Engineer: What surface of the target does the binder cover?

Analyst: A helix, the loop after it and a neighbouring strand, on the ribosomal protein eL8/eL30/eS12/Gadd45 domain-containing protein from Halolactibacillus alkaliphilus. Every structure and outcome here is computed, not measured.

Engineer: The target sequence is: MSNEQKILNLVGLATRARCAVFGEDQILKTIRNKEAKLVLLASDIGANTGKTLTDKSIYYGIPCRTFVEEAQLSQAVGKSRRVAVAITDAGFAKKMLSLLD

The starting binder, a nanobody numbered sequentially along its chain, is: QVQLVETGGGLVQAGGSLRLSCAASGSTSSVAAMGWFRQAPGKEREFVATIRRSDGSTYYADSVKGRFTISRDNGKNMVYLQMHSLKPEDTAIYYCAAIAYDSRRYYSTEFYWGQGTQVTVSS

Co-folded model of the target and the binder:
């Protein structure tokens, strides 16, 4: 199993465990209140949203990574049009980072 | 790459003050912010403060607001953490961090870490 597929499975698990937050405004909120432990972005995310989320992750000291395209991310969580996710659980975030790096 | 060296740690009584310094060297052009994190024994590393390279804007963890001040020098290669009203719960290894855009991967961040400096606050 590829690292990308392992990460997608973990995102699915995190979503079911209510440790994943979607939507730019909701993700920004978790960044500002430091609930976000990792921000994951689809590789085809729009430039404005991508820049906004990356900049805020930097200033609040939160790791940020791109990996798969929107279609794969959306499929992993059983939704459509998901270009970004904030992982709010440290354990999930740590596992995902170890696979991304 | 970026190299970070922290100084200024030590033993201090509760209510006291301490100033940490961090010198950055190497390839710093992609660094967007510098900051401080800390790790107490048996706990995860936690955010303390950052300062934005471009305009000097600062962000603090709620637990240190009003007591700690992050600042930088004119060259933006030195960052400081002034700590006042120290409490025993501030006891930790304090790590300087440089937070950079990854120049080869859009919308990704890289963290660079110093080796840490111990701060011990006695009651």
């Amino acid at each position: 199993m590829s690292n990308e597929q392992k990460i997608l499975n973990l995102v699915g698990l995190a979503t079911r465990a209510r440790c994943a937050v979607f939507g730019e405004d909701q993700i920004l909120k978790t960044i500002r209140n430091k609930e976000a432990k990792l921000v994951l972005l689809a590789s085809d995310i729009g430039a404005n949203t991508g820049k906004t989320l990356t900049d805020k992750s930097i200033y609040y000291g939160i790791p940020c990574r791109t990996f798969v395209e929107e279609a794969q991310l959306s499929q992993a969580v059983g939704k459509s049009r998901r270009v970004a996710v904030a992982i709010t659980d440290a354990g999930f975030a740590k596992k995902m980072l170890s696979l991304l790096d | 790459q970026v190299q970070l060296v922290e100084t200024g740690g030590g033993l201090v009584q509760a209510g006291g003050s301490l100033r940490l310094s961090c010198a950055a060297s190497g390839s710093t052009s992609s660094v967007a912010a510098m900051g401080w994190f800390r790790q107490a024994p048996g706990k995860e590393r936690e955010f303390v403060a950052t300062i934005r390279r471009s305009d000097g804007s600062t962000y603090y963890a709620d637990s240190v607001k009003g007591r700690f001040t992050i600042s930088r020098d004119n060259g933006k290669n030195m960052v400081y953490l002034q700590m006042h009203s120290l409490k025993p719960e501030d006891t930790a290894i304090y790590y300087c961090a440089a937070i950079a855009y990854d120049s080869r991967r859009y919308y990704s961040t890289e963290f660079y870490w110093g080796q840490g400096t111990q701060v011990t606050v006695s009651s």

Trial 1 is Y101E/Y106T, in CDR3. The binder's Y101 rests on target T54 and I58 and hydrogen-bonds to D55, while Y106 bonds through its backbone to target T66. Is that a gain or a loss?

Analyst: A predicted loss, with no reliable pose. Glutamate near the acidic D55 may be unwelcome, but either swap could be responsible.

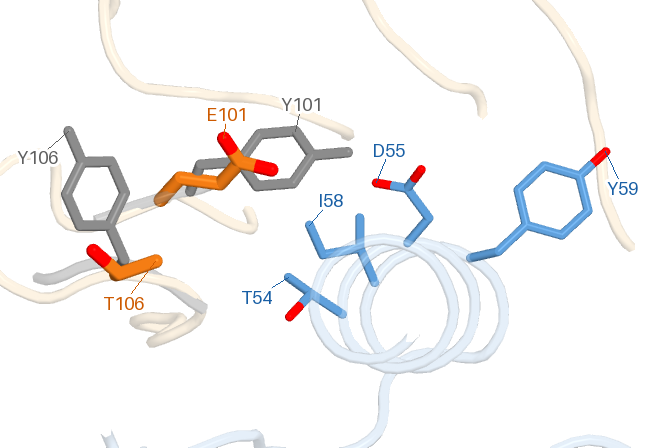
Y101E/Y106T near target T54, D55, I58 and Y59, with old side chains gray, new ones orange and target residues blue. Throughout, dashed lines are the polar contacts of just the one model drawn; some don't hold up in repeat predictions, and the text doesn't count them.

Engineer: Trial 2 is T50R/R52K, in CDR2. T50 hydrogen-bonds to the backbone of target Y59; R52 lies against that tyrosine, near the like-charged K56. Is binding diminished?

Analyst: Yes, predicted binding is greatly diminished, and the placement becomes uncertain. A long arginine may not fit where threonine makes a short-range bond, and lysine retains the possible repulsion.

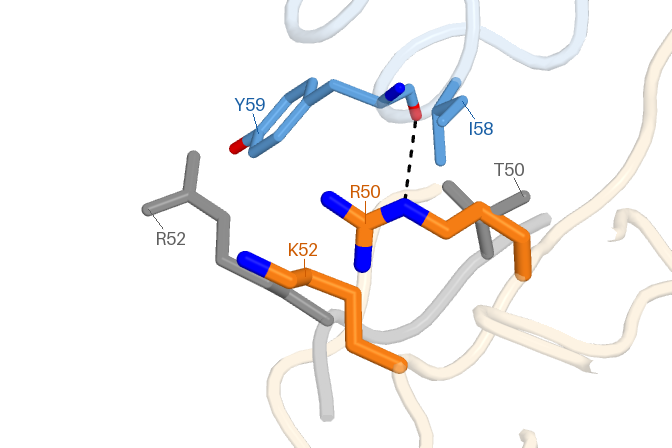
T50R/R52K beside target I58 and Y59.

Engineer: Trial 3 is A32K/F111W. A32, in CDR1, touches target I58, and F111, in CDR3, covers the target loop G61, I62 and P63. How does engagement change?

Analyst: It weakens in the prediction, leaving no trustworthy pose. Tryptophan may be too large for that loop, though the pair doesn't isolate it.

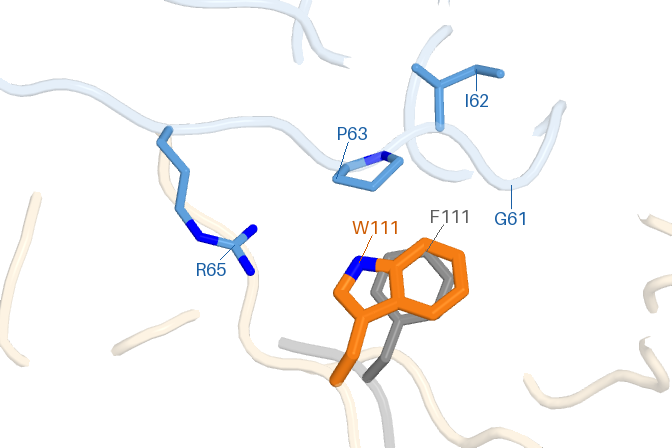
F111W beside target G61, I62, P63 and R65.

Engineer: Trial 4, Y101K/F111I, replaces the ring on the target's helix and the ring on its loop. Does binding rise?

Analyst: No, predicted binding falls sharply, without a dependable pose. Losing both broad packing surfaces may cost more than a lysine near target D55 could repay.

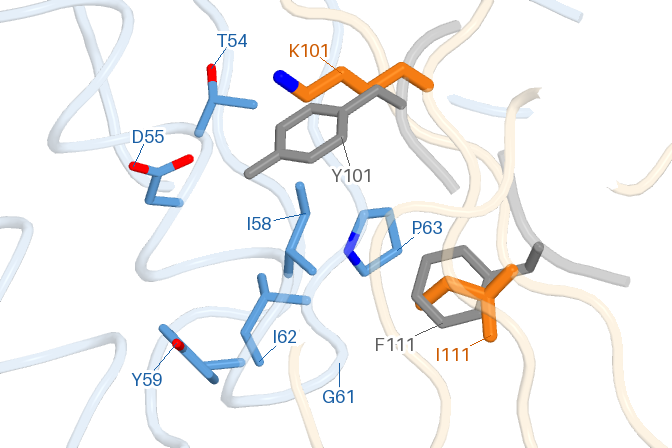
Y101K/F111I near target T54, D55, I58, Y59, G61, I62 and P63.

Engineer: Trial 5, Y101V/F111Q, replaces the same helix and loop contacts. What happens to recognition?

Analyst: It is predicted to suffer badly, and the binder has no settled position. Polar glutamine seems a poor partner for the target's nonpolar I62 and P63, although valine may contribute.

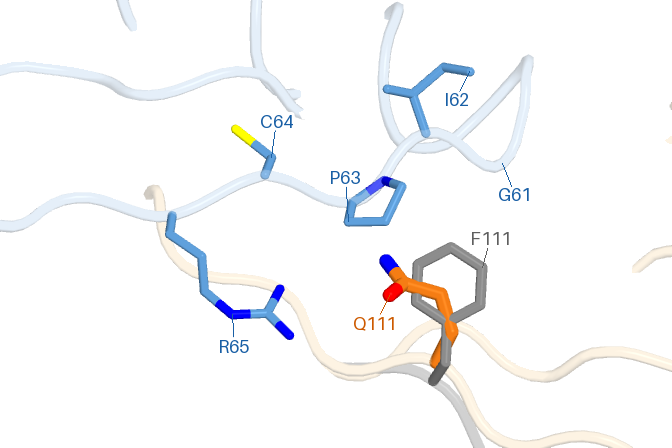
F111Q beside target G61, I62, P63, C64 and R65.

Engineer: Trial 6 is A32K/Y106P, changing the alanine on target I58 and the residue whose backbone bonds to target T66. Gain or loss?

Analyst: A predicted gain, and this becomes the best design so far. K32 still touches I58 and P106 keeps the backbone bond, though binder Y107 loses its bond to target A47. The contacts don't explain the gain; proline may stiffen CDR3. Since A32K is tolerated here, F111W looks the likelier problem in trial 3.

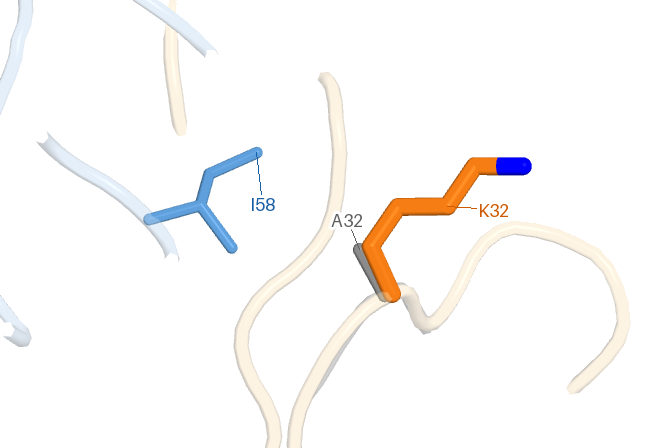
A32K beside target I58.

Engineer: Trial 7 adds Y59K/Y101P to that design. The binder's Y59, in CDR2, lies against the target's Y59 and Y60, and Y101 still meets T54, D55 and I58. Is binding diminished?

Analyst: Yes, in the prediction. K59 reaches both target tyrosines, but P101 retains only I58. Lysine may replace aromatic packing poorly, though the effects of the swaps can't be separated.

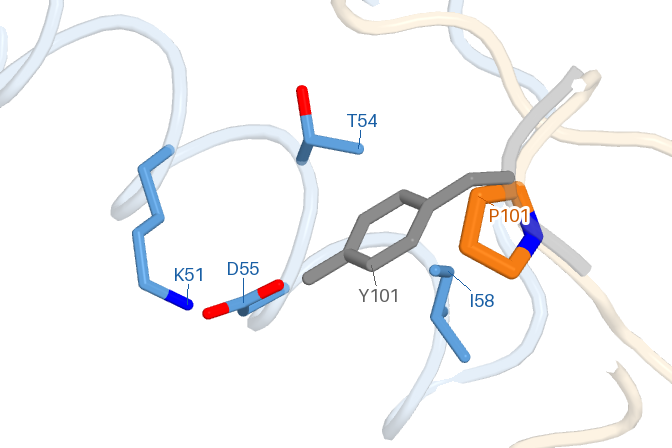
Y101P near target K51, T54, D55 and I58.

Engineer: Trial 8 is Y59R/S108N. Binder Y59 sits on those tyrosines, and S108, in CDR3, hydrogen-bonds to the backbone of target T66. How does engagement change?

Analyst: Modelled engagement weakens. N108 keeps that bond, adds another to T66 and touches target R65. But R59 contacts only target Y59, binder F47 also loses Y60, and binder Y107 trades K51 for T66. Lost packing on target Y60 may outweigh the added bond.

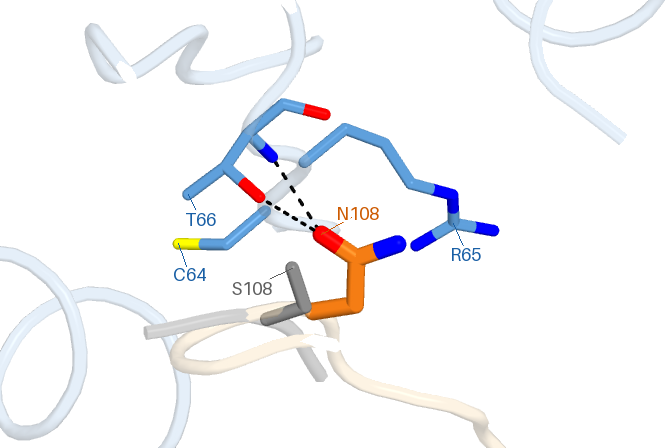
S108N beside target C64, R65 and T66.

Engineer: Trial 9, Y59D/S108G, changes the same partners of the target's tyrosines and T66. Does binding rise?

Analyst: No, it is predicted to fall steeply, with no credible pose. Short, charged aspartate seems ill suited to covering aromatic rings. Every pair replacing binder Y59 has lost, but glycine's share here is unknown.

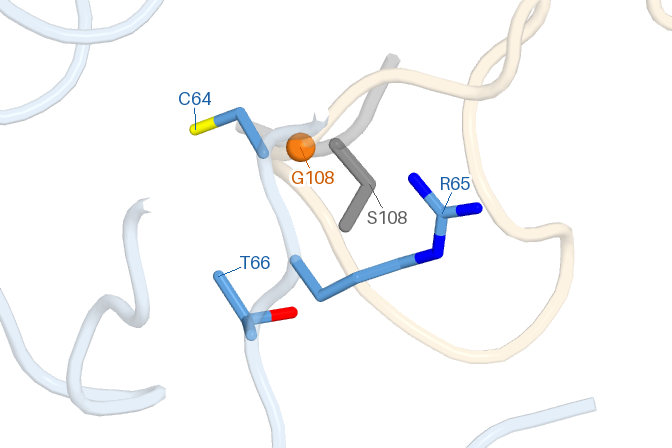
S108G beside target C64, R65 and T66.

Engineer: Trial 10 is P106N/F111L. P106 has the backbone bond to target T66, and F111 covers G61 through P63. What happens to recognition?

Analyst: Predicted recognition suffers greatly, and the pose is uncertain. Leucine is hydrophobic but lacks phenylalanine's flat face, and removing proline may also loosen CDR3.

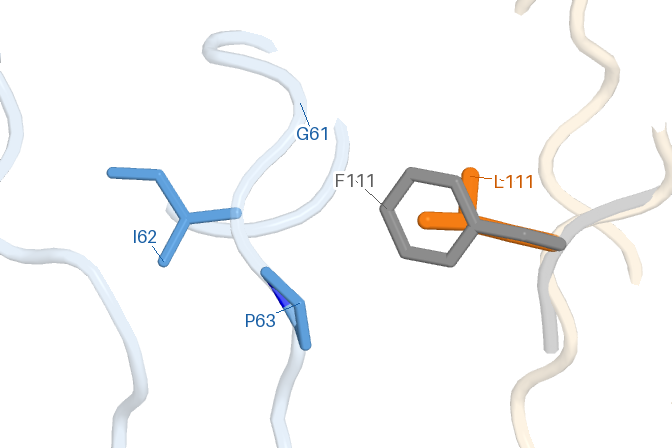
F111L, laid onto the earlier design's pose, with target G61, I62 and P63.

Engineer: Trial 11 is A100S/Y107W, in CDR3. A100 only grazes target I58, while Y107 nestles against I45, G50 and K51. Gain or loss?

Analyst: A large predicted loss. S100 makes no lasting contact. W107 adds target L41, A47 and T66, plus a backbone bond to T54, but the pose shifts. Despite new contacts elsewhere, binder K32 leaves I58, F47 leaves Y60, and T50 loses its bond to target Y59. The larger ring may fit only by displacing the rest of the binder.

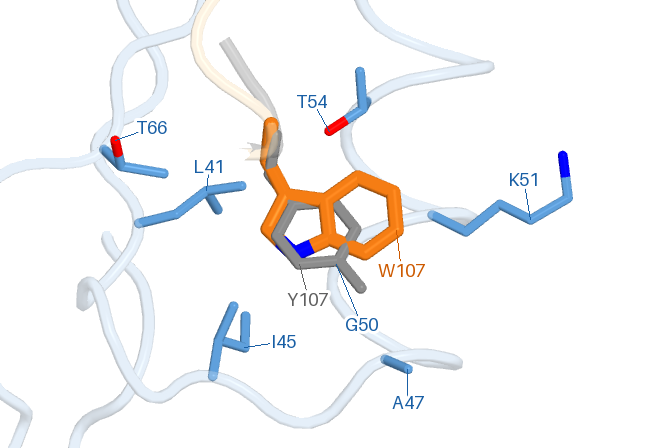
Y107W among target L41, I45, A47, G50, K51, T54 and T66.

Engineer: Trial 12 is Y107H/S108L, changing the ring against target I45, G50 and K51 and the serine bonded to T66. Is binding diminished?

Analyst: Yes, severely in the prediction, and no reliable pose emerges. Histidine may fill the hollow less well, and leucine may crowd the target's strand.

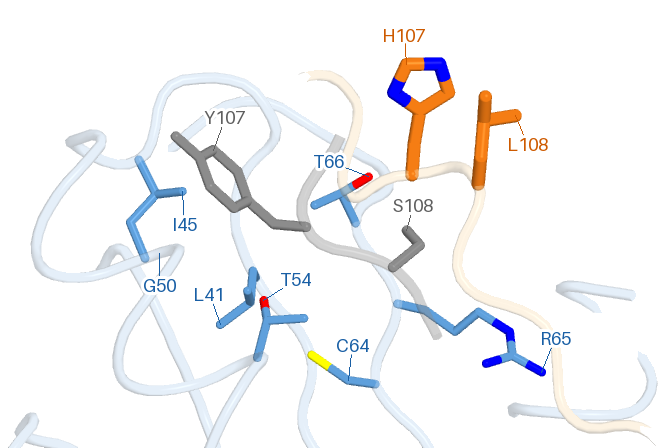
Y107H/S108L, laid onto the earlier design's pose, with target L41, I45, G50, T54, C64, R65 and T66.

Engineer: Trial 13 is A100I/S108G, replacing the alanine that skims target I58 and that same serine at T66. How does engagement change?

Analyst: It is predicted to weaken greatly, with no convincing placement. Isoleucine branches close to the backbone and might distort CDR3, but this pair can't assign the blame.

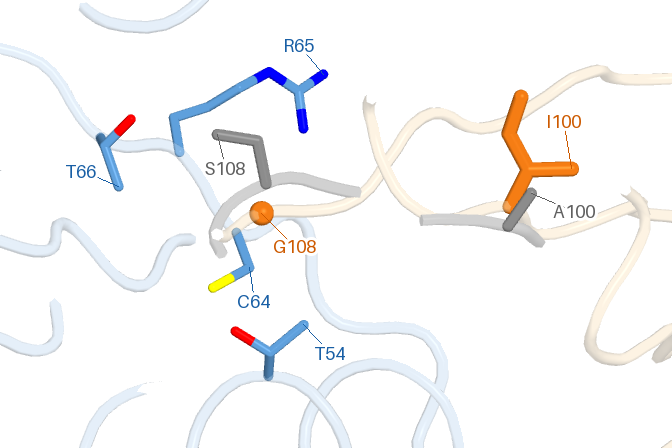
A100I/S108G, with target T54, C64, R65 and T66.

Engineer: Trial 14 is A100Q/Y101P. A100 scarcely meets target I58, and Y101 contacts T54, D55 and I58. Does binding rise?

Analyst: Yes, predicted binding rises, making this the best design so far. Q100 still only grazes I58, and P101 keeps just I58. Binder K32 now forms a salt bridge with target D55, although it also nears the positive K51, and Y107 gains T66. Removing the tyrosine may give K32 access to D55. Y101P also appears in trial 7, which casts more suspicion on Y59K there.

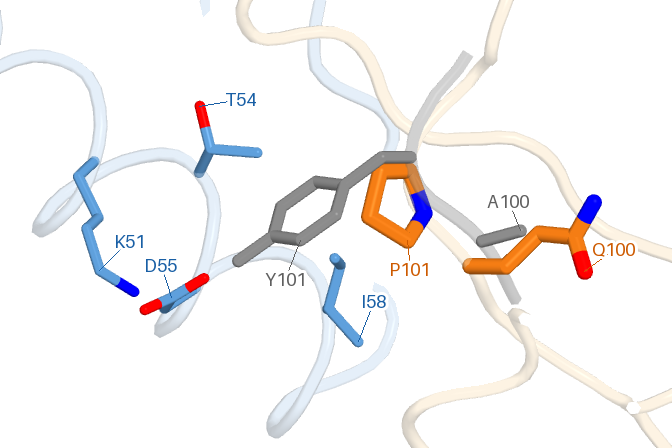
A100Q/Y101P near target K51, T54, D55 and I58.

Engineer: Trial 15 adds S103P/S108G to that design. S103, in CDR3, has no consistent target contact; S108 now touches target R65 as well as bonding to T66. What happens to recognition?

Analyst: Predicted recognition improves, so this is now the best design so far. P103 has no consistent contact either, G108 bonds through its backbone to target T54, and Y107 gains A47. Binder R105 moves away from the like-charged R65 but loses a salt bridge to target D101, and P106 loses its bond to T66. Proline and glycine may together reshape the loop. S108G is in two losing pairs too, so its value seems to depend on its surroundings.

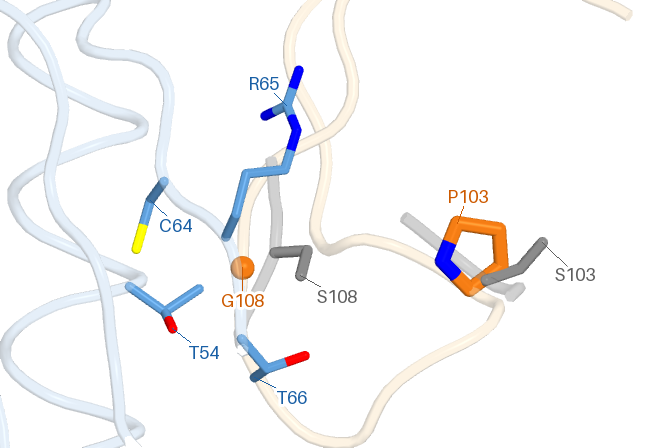
S103P/S108G, with target T54, C64, R65 and T66.

Engineer: Trial 16 is K32D/I99Y. K32 pairs with target D55, sits near K51 and touches I58; I99, in CDR3, also rests on I58. Gain or loss?

Analyst: A large predicted loss, without a dependable pose. Aspartate would turn attraction to D55 into repulsion, and tyrosine may crowd I58. Either could suffice.

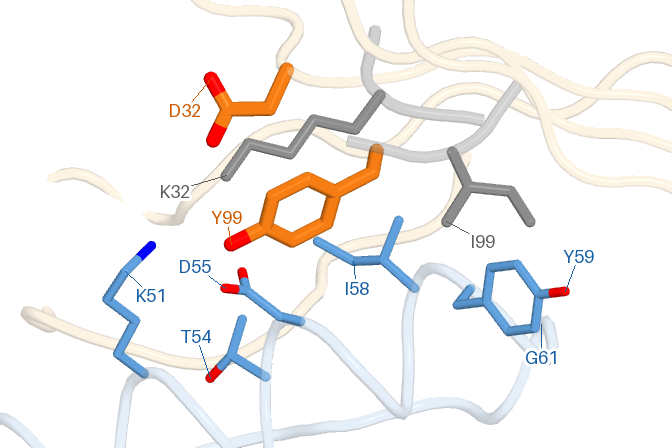
K32D/I99Y near target K51, T54, D55, I58, Y59 and G61.

Engineer: Which design is best overall?

Analyst: The one from trial 15, carrying A32K/A100Q/Y101P/S103P/Y106P/S108G. It is predicted to bind far better than the start, with a confidently modelled interface.

Its sequence is: QVQLVETGGGLVQAGGSLRLSCAASGSTSSVKAMGWFRQAPGKEREFVATIRRSDGSTYYADSVKGRFTISRDNGKNMVYLQMHSLKPEDTAIYYCAAIQPDPRRPYGTEFYWGQGTQVTVSS

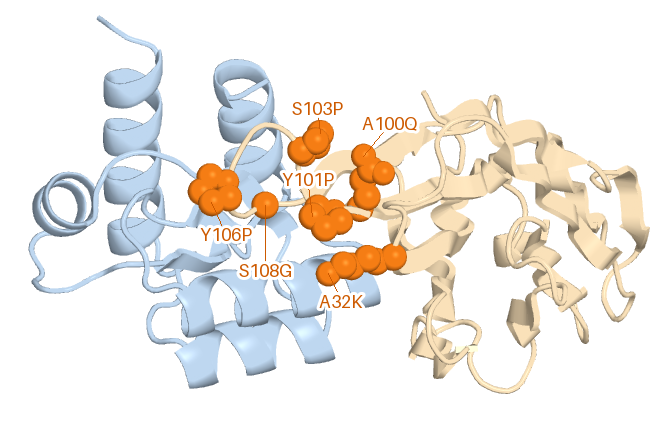
The whole final complex, with the target pale blue, the binder pale orange and side chains that differ from the start as orange spheres.

Engineer: What does this target want from a binder?

Analyst: The predictions favor nonpolar cover for target I58, supplied by binder I99, P101 and the stem of K32, whose positive tip meets D55. They favor aromatic rings at three binder sites: F111 on the G61 to P63 loop, Y107 among L41, I45, A47, G50 and K51, and Y59 on the target's tyrosines.

Binder T50 bonds to the backbone of target Y59, and T109 bonds to C64 and R65 along the strand. From the framework, F37 covers target G61, F47 touches K34 and Y60, and E44 pairs with K94. T109 and these framework residues are never varied, so their importance is inferred from contacts alone.

In CDR3, the predictions favor prolines at 101, 103 and 106 together with Q100 and G108, probably for loop shape. They disfavor pairs that resize the rings at 107 or 111, put a charge at 59, place arginine at 50, or bring an acid near target D55. Since every swap comes with a partner, these are preferences among combinations, and extra contacts seem to be of little use if the rest of the interface slips.